User: The target is an ABM domain-containing protein from bacteria.

Target sequence: MIIILARINVRPEKRRELRLTFQAIVEQLRKERGCLRANFYQAAENENEFLVVEEWATHKDTNDHLASDLITVLIGAGSLMVRPPEIMIHTVNNSKKFGSDYQ

Starting nanobody, numbered sequentially: QVQLQESGGGLVQAGGSLRLSCAASGILGEVLTRAWYRQTPGKQRERIAIINSDDTIKYVDSVKGRFTISRDDAKNTMYLQMNSLIPEDTAVYYCNLGELLNGRATFFWGRGTQVTVSS

Predicted structure:
């Protein structure tokens, strides 16, 4: 499983435009093959800070996503941001729910 | 830090060909993606060709069969061969490179090169 985290700091006057743009992006992401989850969050402690969380089934699905038109929108939205987005790509080798049965 | 420089643009008659080059320097991490974009005045940049790290290549429909993206790893250079050019291909062409370094993905742009196709 692959997790992509995009940390975004919006220009305050562009916050509504960025929110609408990224709401549409995550709706499109959820339709892509191998997208397990895509969410767009606003930080409770800073209304101008946002996080996009993407979960992908395989490396192949992630590579196809990075080759898609949606990445163009993310990197082209820089005029709405105070700085380029911070994008982290994590490979998850193992996952376990906290508090589940430990069999 | 990655720096990109395009070359090979210019004026060409319709039906002609051009080859764009994009030389990269300062790569420290893994290259995720290599792409060509173009932009006409008043429009957003359009990605027209991409080659990813597994050598999967995609083109937009308007350039399929006419344009070819390629790379030369020894020279850290990517290319765009443009054949059968039409006036609608007139734009500023940008190269773009995605680098993965310590889990961080960063996308870099060249300065752009003008391509003008006259009828």
């Amino acid at each position: 499983m692959i997790i992509i985290l995009a940390r975004i700091n919006v220009r305050p006057e562009k916050r509504r435009e960025l929110r609408l743009t990224f709401q549409a992006i995550v709706e499109q992401l959820r339709k892509e093959r191998g997208c397990l989850r895509a969410n767009f969050y606003q930080a409770a402690e800073n209304e101008n800070e946002f996080l996009v969380v993407e979960e992908w089934a395989t490396h192949k699905d992630t590579n196809d996503h990075l080759a898609s038109d949606l990445i163009t929108v993310l990197i082209g939205a820089g005029s709405l941001m105070v700085r380029p987005p911070e994008i982290m790509i994590h490979t998850v080798n193992n996952s376990k729910k906290f508090g589940s049965d430990y069999q | 830090q990655v720096q990109l420089q395009e070359s090979g643009g210019g004026l060409v008659q319709a039906g002609g060909s051009l080859r764009l080059s994009c030389a990269a320097s300062g790569i420290l991490g893994e290259v995720l993606t290599r792409a060509w974009y173009r932009q006409t005045p008043g429009k957003q940049r359009e990605r027209i060709a991409i080659i990813n790290s597994d050598d999967t290549i995609k083109y937009v429909d308007s350039v399929k069969g006419r344009f070819t993206i390629s790379r030369d790893d020894a020279k850290n250079t990517m290319y765009l061969q443009m054949n059968s050019l039409i006036p609608e291909d007139t734009a500023v062409y940008y190269c773009n490179l995605g680098e993965l370094l310590n889990g961080r993905a960063t996308f870099f742009w060249g300065r752009g090169t003008q391509v003008t196709v006259s009828s």

Model: No binder here has been made or tested, so all structures and binding effects are predictions.

User: The first candidate edits the binder's CDR3, F to I at position 107. F107 rests against the target's I71, I75 and I87. Would you expect this to loosen the binder's hold?

Model: Yes, the predicted hold is far looser, and no reliable bound structure emerges. Isoleucine is also hydrophobic, but it probably cannot span those three side chains as a broad ring does. The starting design remains the parent sequence.

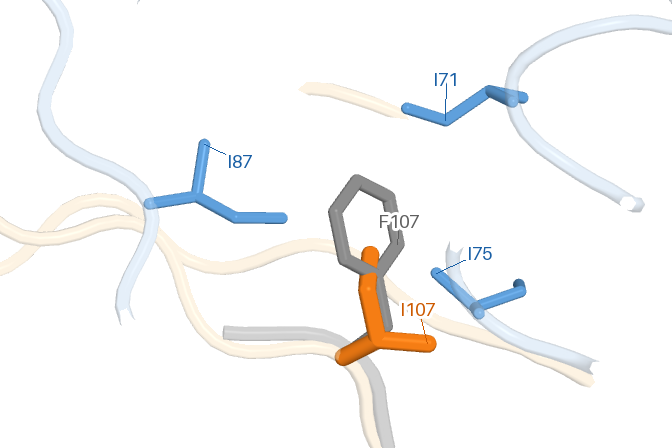
F to I at position 107, overlaid on the parent's pose near I71, I75 and I87, with the old side chain gray, the new orange and target residues blue. The close-ups each come from a single predicted structure, whose polar contacts are dashed; a bond that most other predictions lack is treated as absent in the text.

User: In CDR2, N52 only grazes the target's N63 and A67. Would N to D at position 52 help or hurt the interaction?

Model: It is predicted to hurt. D52 sits near the target's D64, and the two negative charges probably repel. The binder's D54 gains a hydrogen bond to the target's N63, but T33 and W109 lose their packing on the target's L66 and I75. The parent sequence stays.

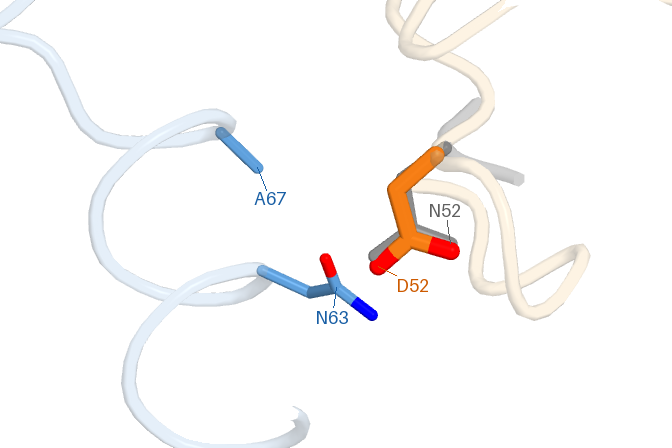
N to D at position 52, with the target's N63 and A67.

User: Take R to Y at position 104 with F to M at position 107. R104, in CDR3, lies against the target's E86 and M88 and forms a salt bridge with E86, while F107 covers the three isoleucines. How is the thermodynamic favourability of binding affected?

Model: It drops steeply in the prediction, with no dependable pose, so neither edit is kept. Losing the charge pair, the ring at 107 or both could be responsible.

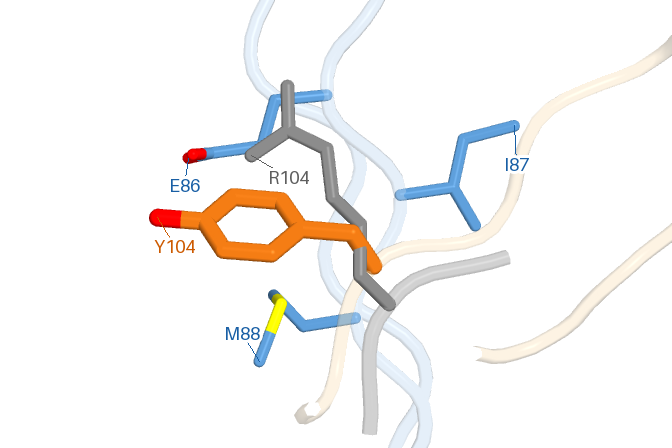
R to Y at position 104, overlaid on the parent's pose near the target's E86, I87 and M88.

User: L32 in CDR1 touches the target's L66, and L100 in CDR3 touches its I89. Would you expect L to R at position 32 and L to I at position 100 to loosen the hold?

Model: Yes, the modelled hold weakens greatly, and both are dropped. R32 hydrogen-bonds to the target's N63 instead of packing on L66. I100 still meets I89, but the binder's A105 no longer does. Weaker hydrophobic packing is a plausible cause, though the edits' effects cannot be separated.

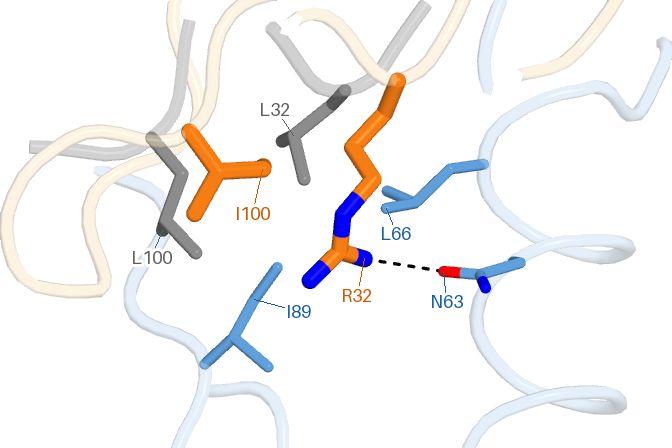
L to R at position 32 and L to I at position 100, with the target's N63, L66 and I89.

User: Would R to Y at position 104 with F to Y at position 107 help or hurt? These replace the salt-bridging arginine and the ring on the target's isoleucines.

Model: They are predicted to hurt, and the parent sequence stands. Y104 lies on the target's E86 and M88 without a salt bridge, and Y107 reaches I75 and I87 but not I71. The binder's N52 gains contacts, while T33 loses its packing and Y37 its hydrogen bond. Still, Y104 fares better with tyrosine at 107 than with methionine, suggesting that a ring matters there.

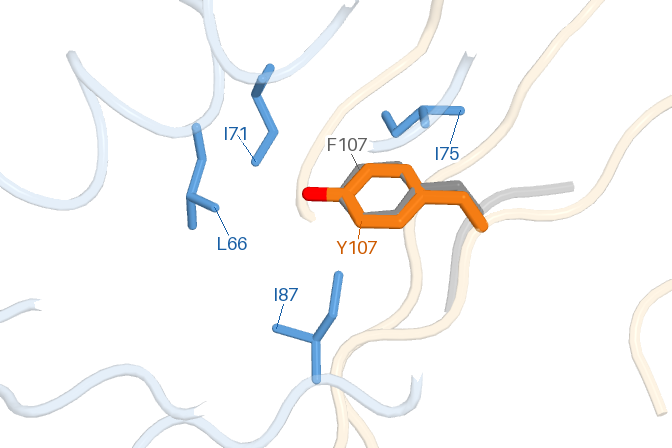
F to Y at position 107, with the target's L66, I71, I75 and I87.

User: How does R to D at position 104 alone, replacing the partner of the target's E86, affect the favourability of binding?

Model: Computed favourability falls sharply, and the binder has no convincing placement. Aspartate probably turns attraction to E86 into repulsion, and offers less chain to lay against M88. The parent keeps R104.

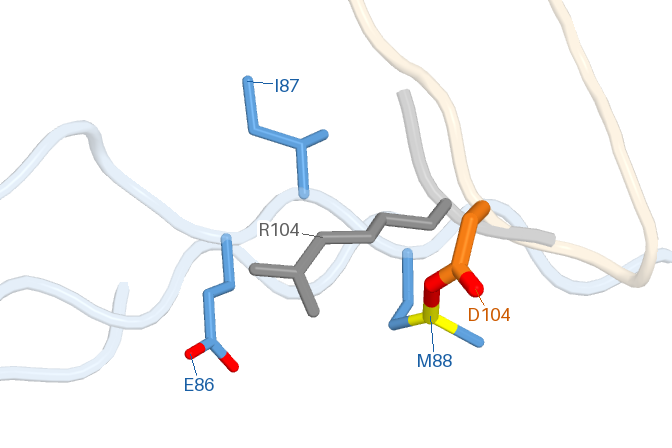
R to D at position 104, with the target's E86, I87 and M88.

User: Would you expect F to L at position 107, on the target's I71, I75 and I87, to loosen the hold?

Model: Yes, severely: the prediction settles on no bound pose, so F107 stays. With leucine and isoleucine both failing, this patch seems to need the size and flatness of a ring as well as hydrophobicity.

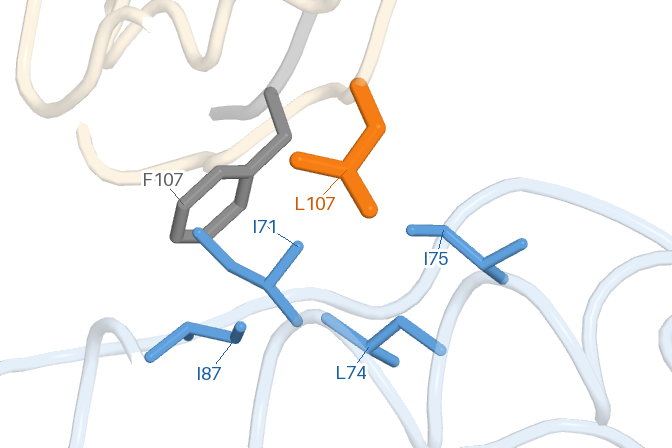
F to L at position 107, with the target's I71, L74, I75 and I87.

User: L32 sits on the target's L66, and G103 in CDR3 makes a backbone hydrogen bond with its I89. Would L to Y at position 32 with G to P at position 103 help or hurt?

Model: They hurt badly in the model, leaving no trustworthy pose, and are discarded. Proline lacks a backbone NH and restricts the loop, which could disrupt pairing with the target's strand. The bulkier tyrosine may also contribute.

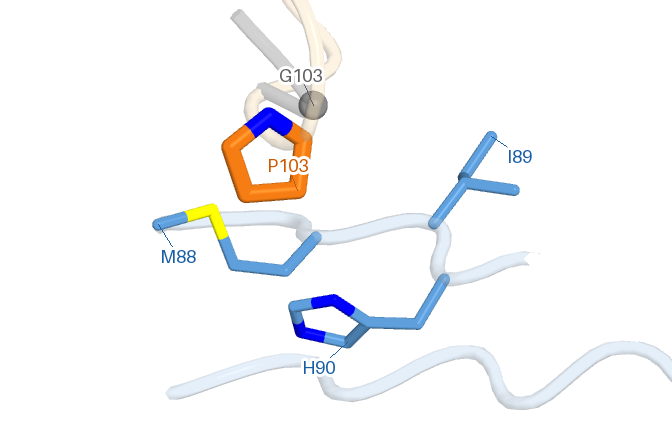
G to P at position 103, with the target's M88, I89 and H90.

User: D54 in CDR2 just brushes the target's K60 and N63, and G103 has its backbone bond to I89. How do D to N at position 54 and G to N at position 103 affect favourability?

Model: Predicted favourability goes up, and both edits enter the parent sequence. N54 packs against and hydrogen-bonds to the target's N63. N103 keeps the backbone bond and adds packing and a hydrogen bond with the target's H90. The binder's N52 now bonds to the target's N63 backbone and D64, although Y37 loses its bond to the target's T72. Removing a negative charge near D64 may let CDR2 settle against the helix, but neither edit can be credited alone.

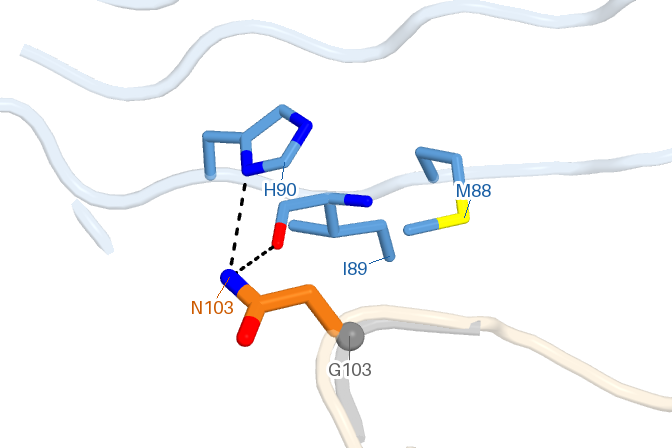
G to N at position 103, with the target's M88, I89 and H90.

User: K58 in CDR2 skims the target's D64, A67 and S68. A105 in CDR3 touches its I87 and I89 and bonds to the I87 backbone. Would you expect K to F at position 58 with A to L at position 105 to loosen the hold?

Model: No, the predicted hold is about the same, and the parent sequence is retained. F58 rests on the target's A67, while L105 keeps alanine's contacts and also reaches L66. There seems to be room for a larger hydrophobic residue at 105, but the extra contacts bring no evident gain.

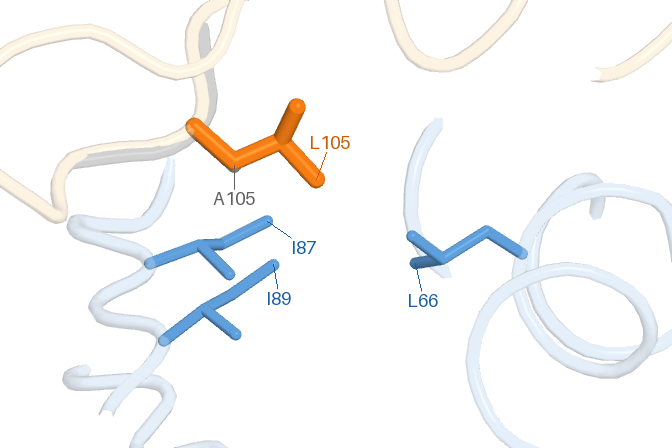
A to L at position 105, with the target's L66, I87 and I89.

User: G98 in CDR3 has no steady contact with the target. Would G to M at position 98 help or hurt?

Model: It is predicted to help, and M98 joins the parent sequence. Methionine reaches the target's L66, which the binder's L32 and T33 also touch. It probably fills space that glycine leaves empty and buries more hydrophobic surface.

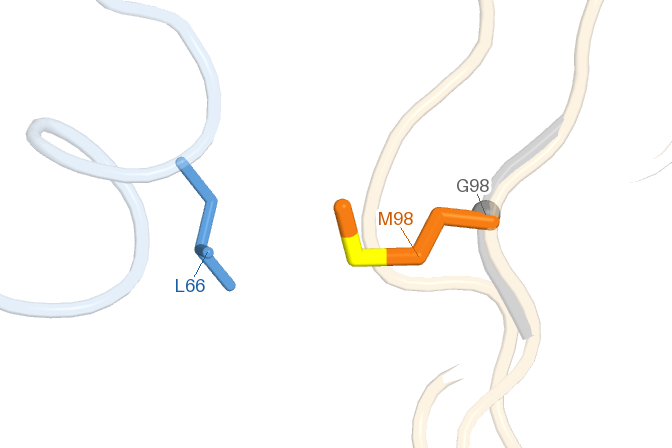
G to M at position 98, with the target's L66.

User: How is favourability affected by R to S at position 104 with A to Q at position 105? R104 meets the target's E86 and M88, and A105 its I87 and I89.

Model: It is computed to go down greatly, with no credible complex, so neither edit carries forward. Serine gives up the salt bridge, and glutamine brings a polar group to a hydrophobic surface. Either could explain the loss.

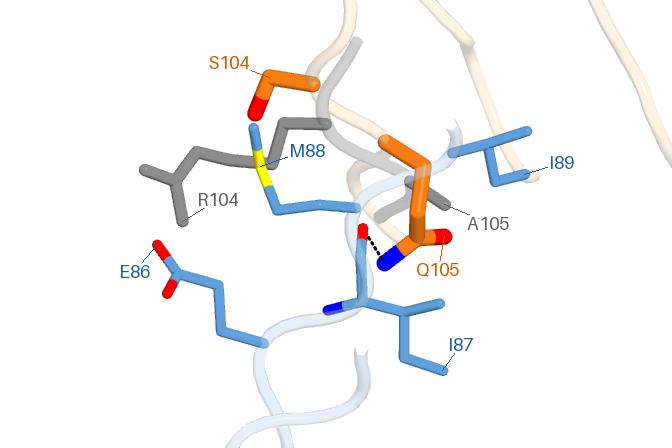
R to S at position 104 and A to Q at position 105, with the target's E86, I87, M88 and I89.

User: In the parent sequence, N103 bonds to the target's I89 backbone and leans on H90. Would you expect N to S at position 103 to loosen the hold?

Model: No, the modelled hold is essentially unchanged, and the parent keeps N103. Serine preserves the backbone bond but loses the H90 contact, suggesting that the backbone matters more here than the side chain.

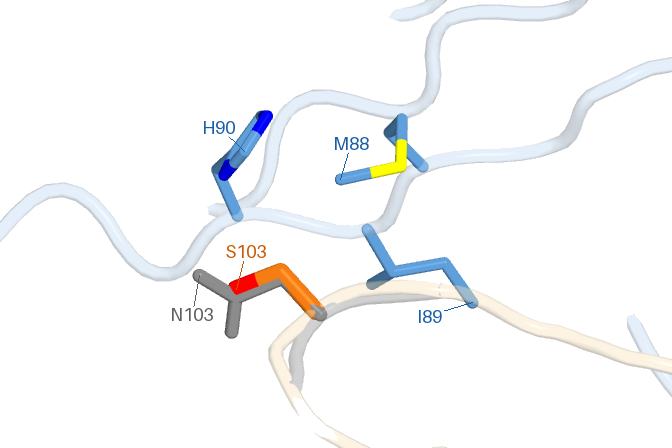
N to S at position 103, with the target's M88, I89 and H90.

User: In CDR2, I50 touches the target's A67 and S53 hydrogen-bonds to its N63. Would I to L at position 50 with S to Q at position 53 help or hurt?

Model: Neither, really, by prediction, so the parent sequence stands. L50 still covers A67, but Q53 hardly reaches N63, and the binder's N52 loses its contacts with N63 and D64. A new bond from the binder's Q44 to the target's G76 backbone may compensate, or those CDR2 bonds may be worth little.

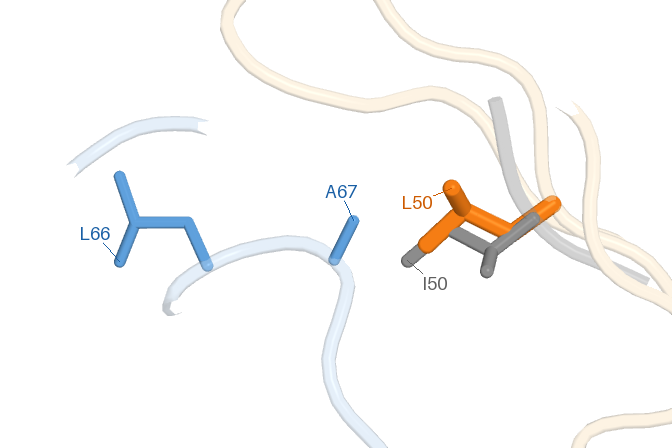
I to L at position 50, with the target's L66 and A67.

User: N52 bonds to the target's N63 backbone and D64, and R104 pairs with its E86. How do N to Q at position 52 and R to P at position 104 affect favourability?

Model: Predicted favourability goes far down, and both are set aside. Q52 keeps the N63 bond and touches A67, but loses D64. P104 lies on E86 and M88 without a salt bridge. The binder's framework gains contacts through Y37 and Q44, while R47, S53 and N54 each lose a hydrogen bond. The missing charge and a stiffer CDR3 are plausible causes, though Q52 may share the blame.

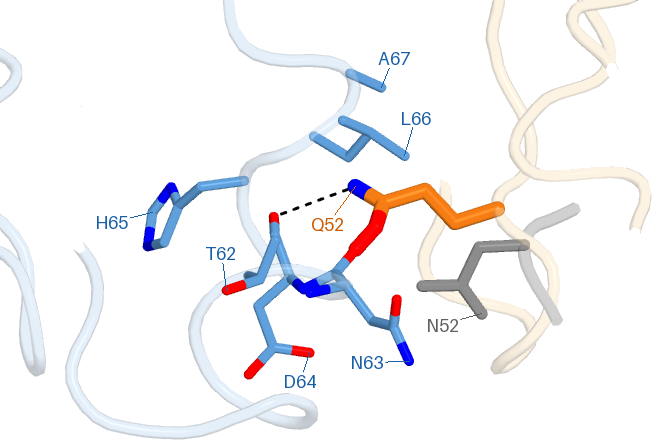
N to Q at position 52, with the target's T62, N63, D64, H65, L66 and A67.

User: Would you expect A to P at position 105 to loosen the hold? A105 has the backbone bond to the target's I87 and packs against I87 and I89.

Model: Yes, the computed hold is much weaker, so A105 stays. Proline still touches both isoleucines, but the backbone bond disappears, probably because proline has no NH to donate. The binder's N54 and W109 also lose their contacts with the target's N63 and I75.

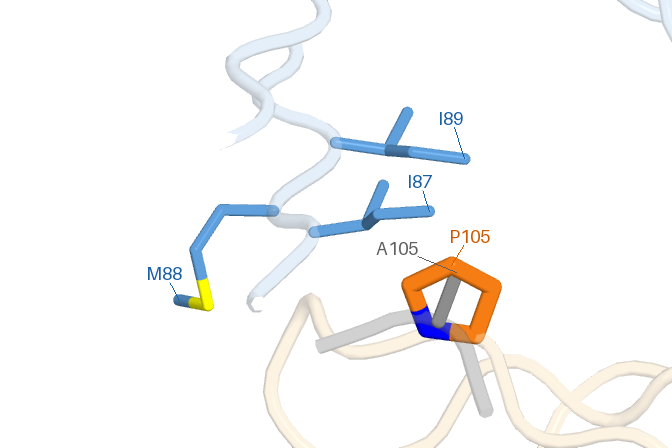
A to P at position 105, with the target's I87, M88 and I89.

User: N54 bonds to the target's N63, and M98 sits on its L66. Would N to D at position 54 with M to L at position 98 help or hurt?

Model: Neither, in the prediction, and the parent sequence is unchanged. L98 still covers L66, and the binder's T33 picks up the target's A67. D54 loses the N63 bond and sits near the like-charged D64. Either that costs little or leucine offsets it, so the value of N54 remains uncertain.

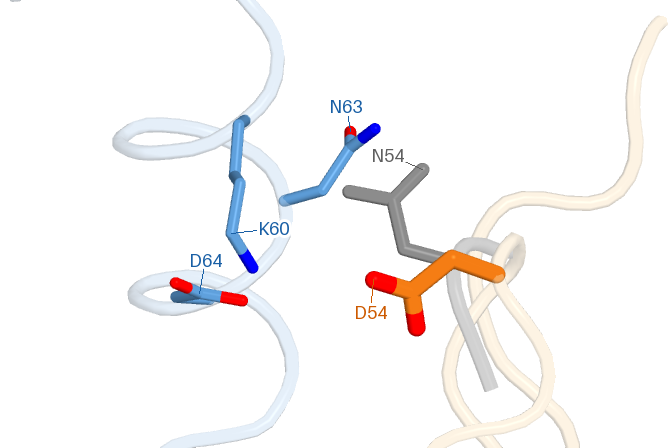
N to D at position 54, with the target's K60, N63 and D64.

User: How is favourability affected by A to D at position 105, where alanine lies against the target's I87 and I89?

Model: It is predicted to plunge, with no well-defined pose, and the parent keeps alanine. Burying a charge against two isoleucines probably costs too much, whereas nonpolar leucine appears tolerated.

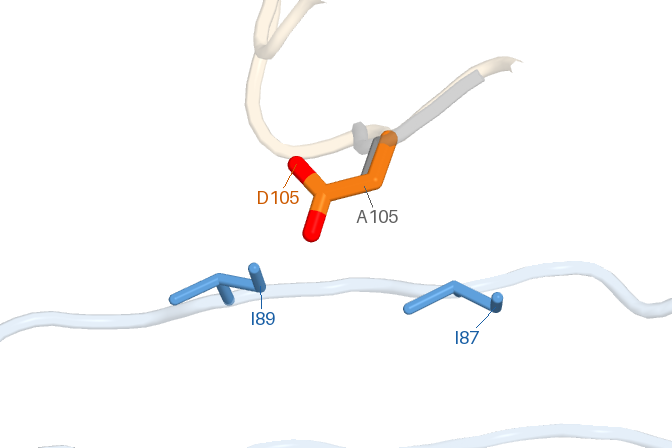
A to D at position 105, overlaid on the parent's pose near the target's I87 and I89.

User: T33 in CDR1 touches the target's L66. Would you expect T to L at position 33 to loosen the hold?

Model: Yes, the predicted hold loosens, so T33 stays. L33 still touches L66, and the only loss is the packing of the binder's N54 on the target's N63. The contacts do not really explain the result.

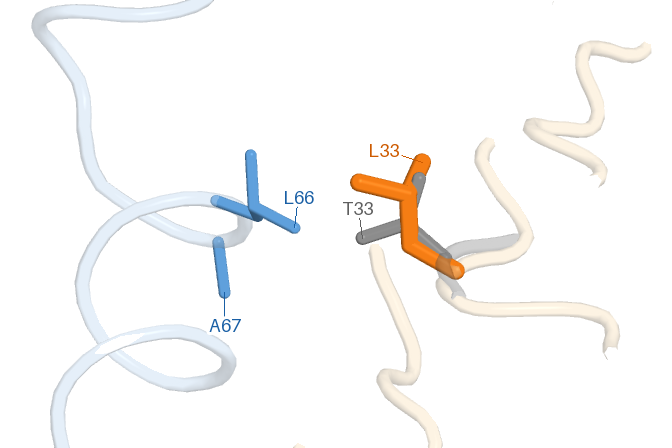
T to L at position 33, with the target's L66 and A67.

User: Which design is best overall, and what does this target want from a binder?

Model: The best carries D to N at position 54, G to M at position 98 and G to N at position 103. It is predicted to bind far better than the start, with a confidently modelled interface.

Its sequence: QVQLQESGGGLVQAGGSLRLSCAASGILGEVLTRAWYRQTPGKQRERIAIINSNDTIKYVDSVKGRFTISRDDAKNTMYLQMNSLIPEDTAVYYCNLMELLNNRATFFWGRGTQVTVSS

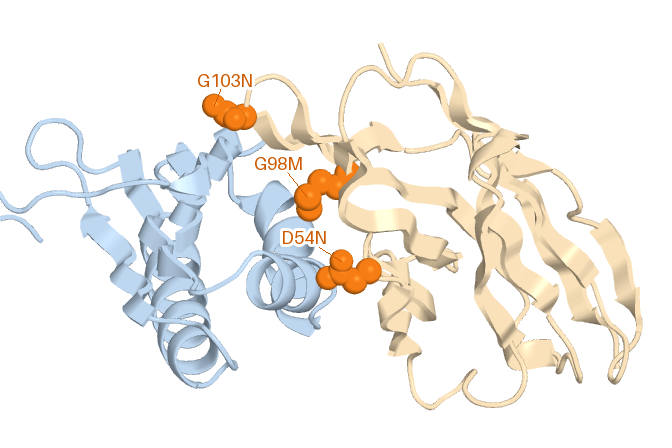
The whole final complex, with the target pale blue, the binder pale orange and side chains that differ from the start as orange spheres.

The predictions favour a CDR3 that pairs with the target's strand, with backbone bonds from binder positions 103 and 105 to I89 and I87. Asparagine or serine serves at 103, and a nonpolar alanine, or apparently leucine, at 105. Between them, arginine at 104 complements the target's E86, while L100 covers its I89.

On the helical surface, they favour phenylalanine at binder position 107 against the target's I71 and I75, and methionine, or perhaps leucine, at 98 joining L32 and T33 around the target's L66. Neutral polar residues at 52 to 54 suit the target's N63 and D64, though their individual bonds seem less critical. The binder's Y37 and W109 on I75, R47 paired with D69, and I50 on A67 complete the modelled interface, but none is edited alone.

The predictions disfavour aliphatic replacements at 107, aspartate at 52, 104 or 105, leucine at 33, and proline in the strand-pairing stretch, most clearly at 105.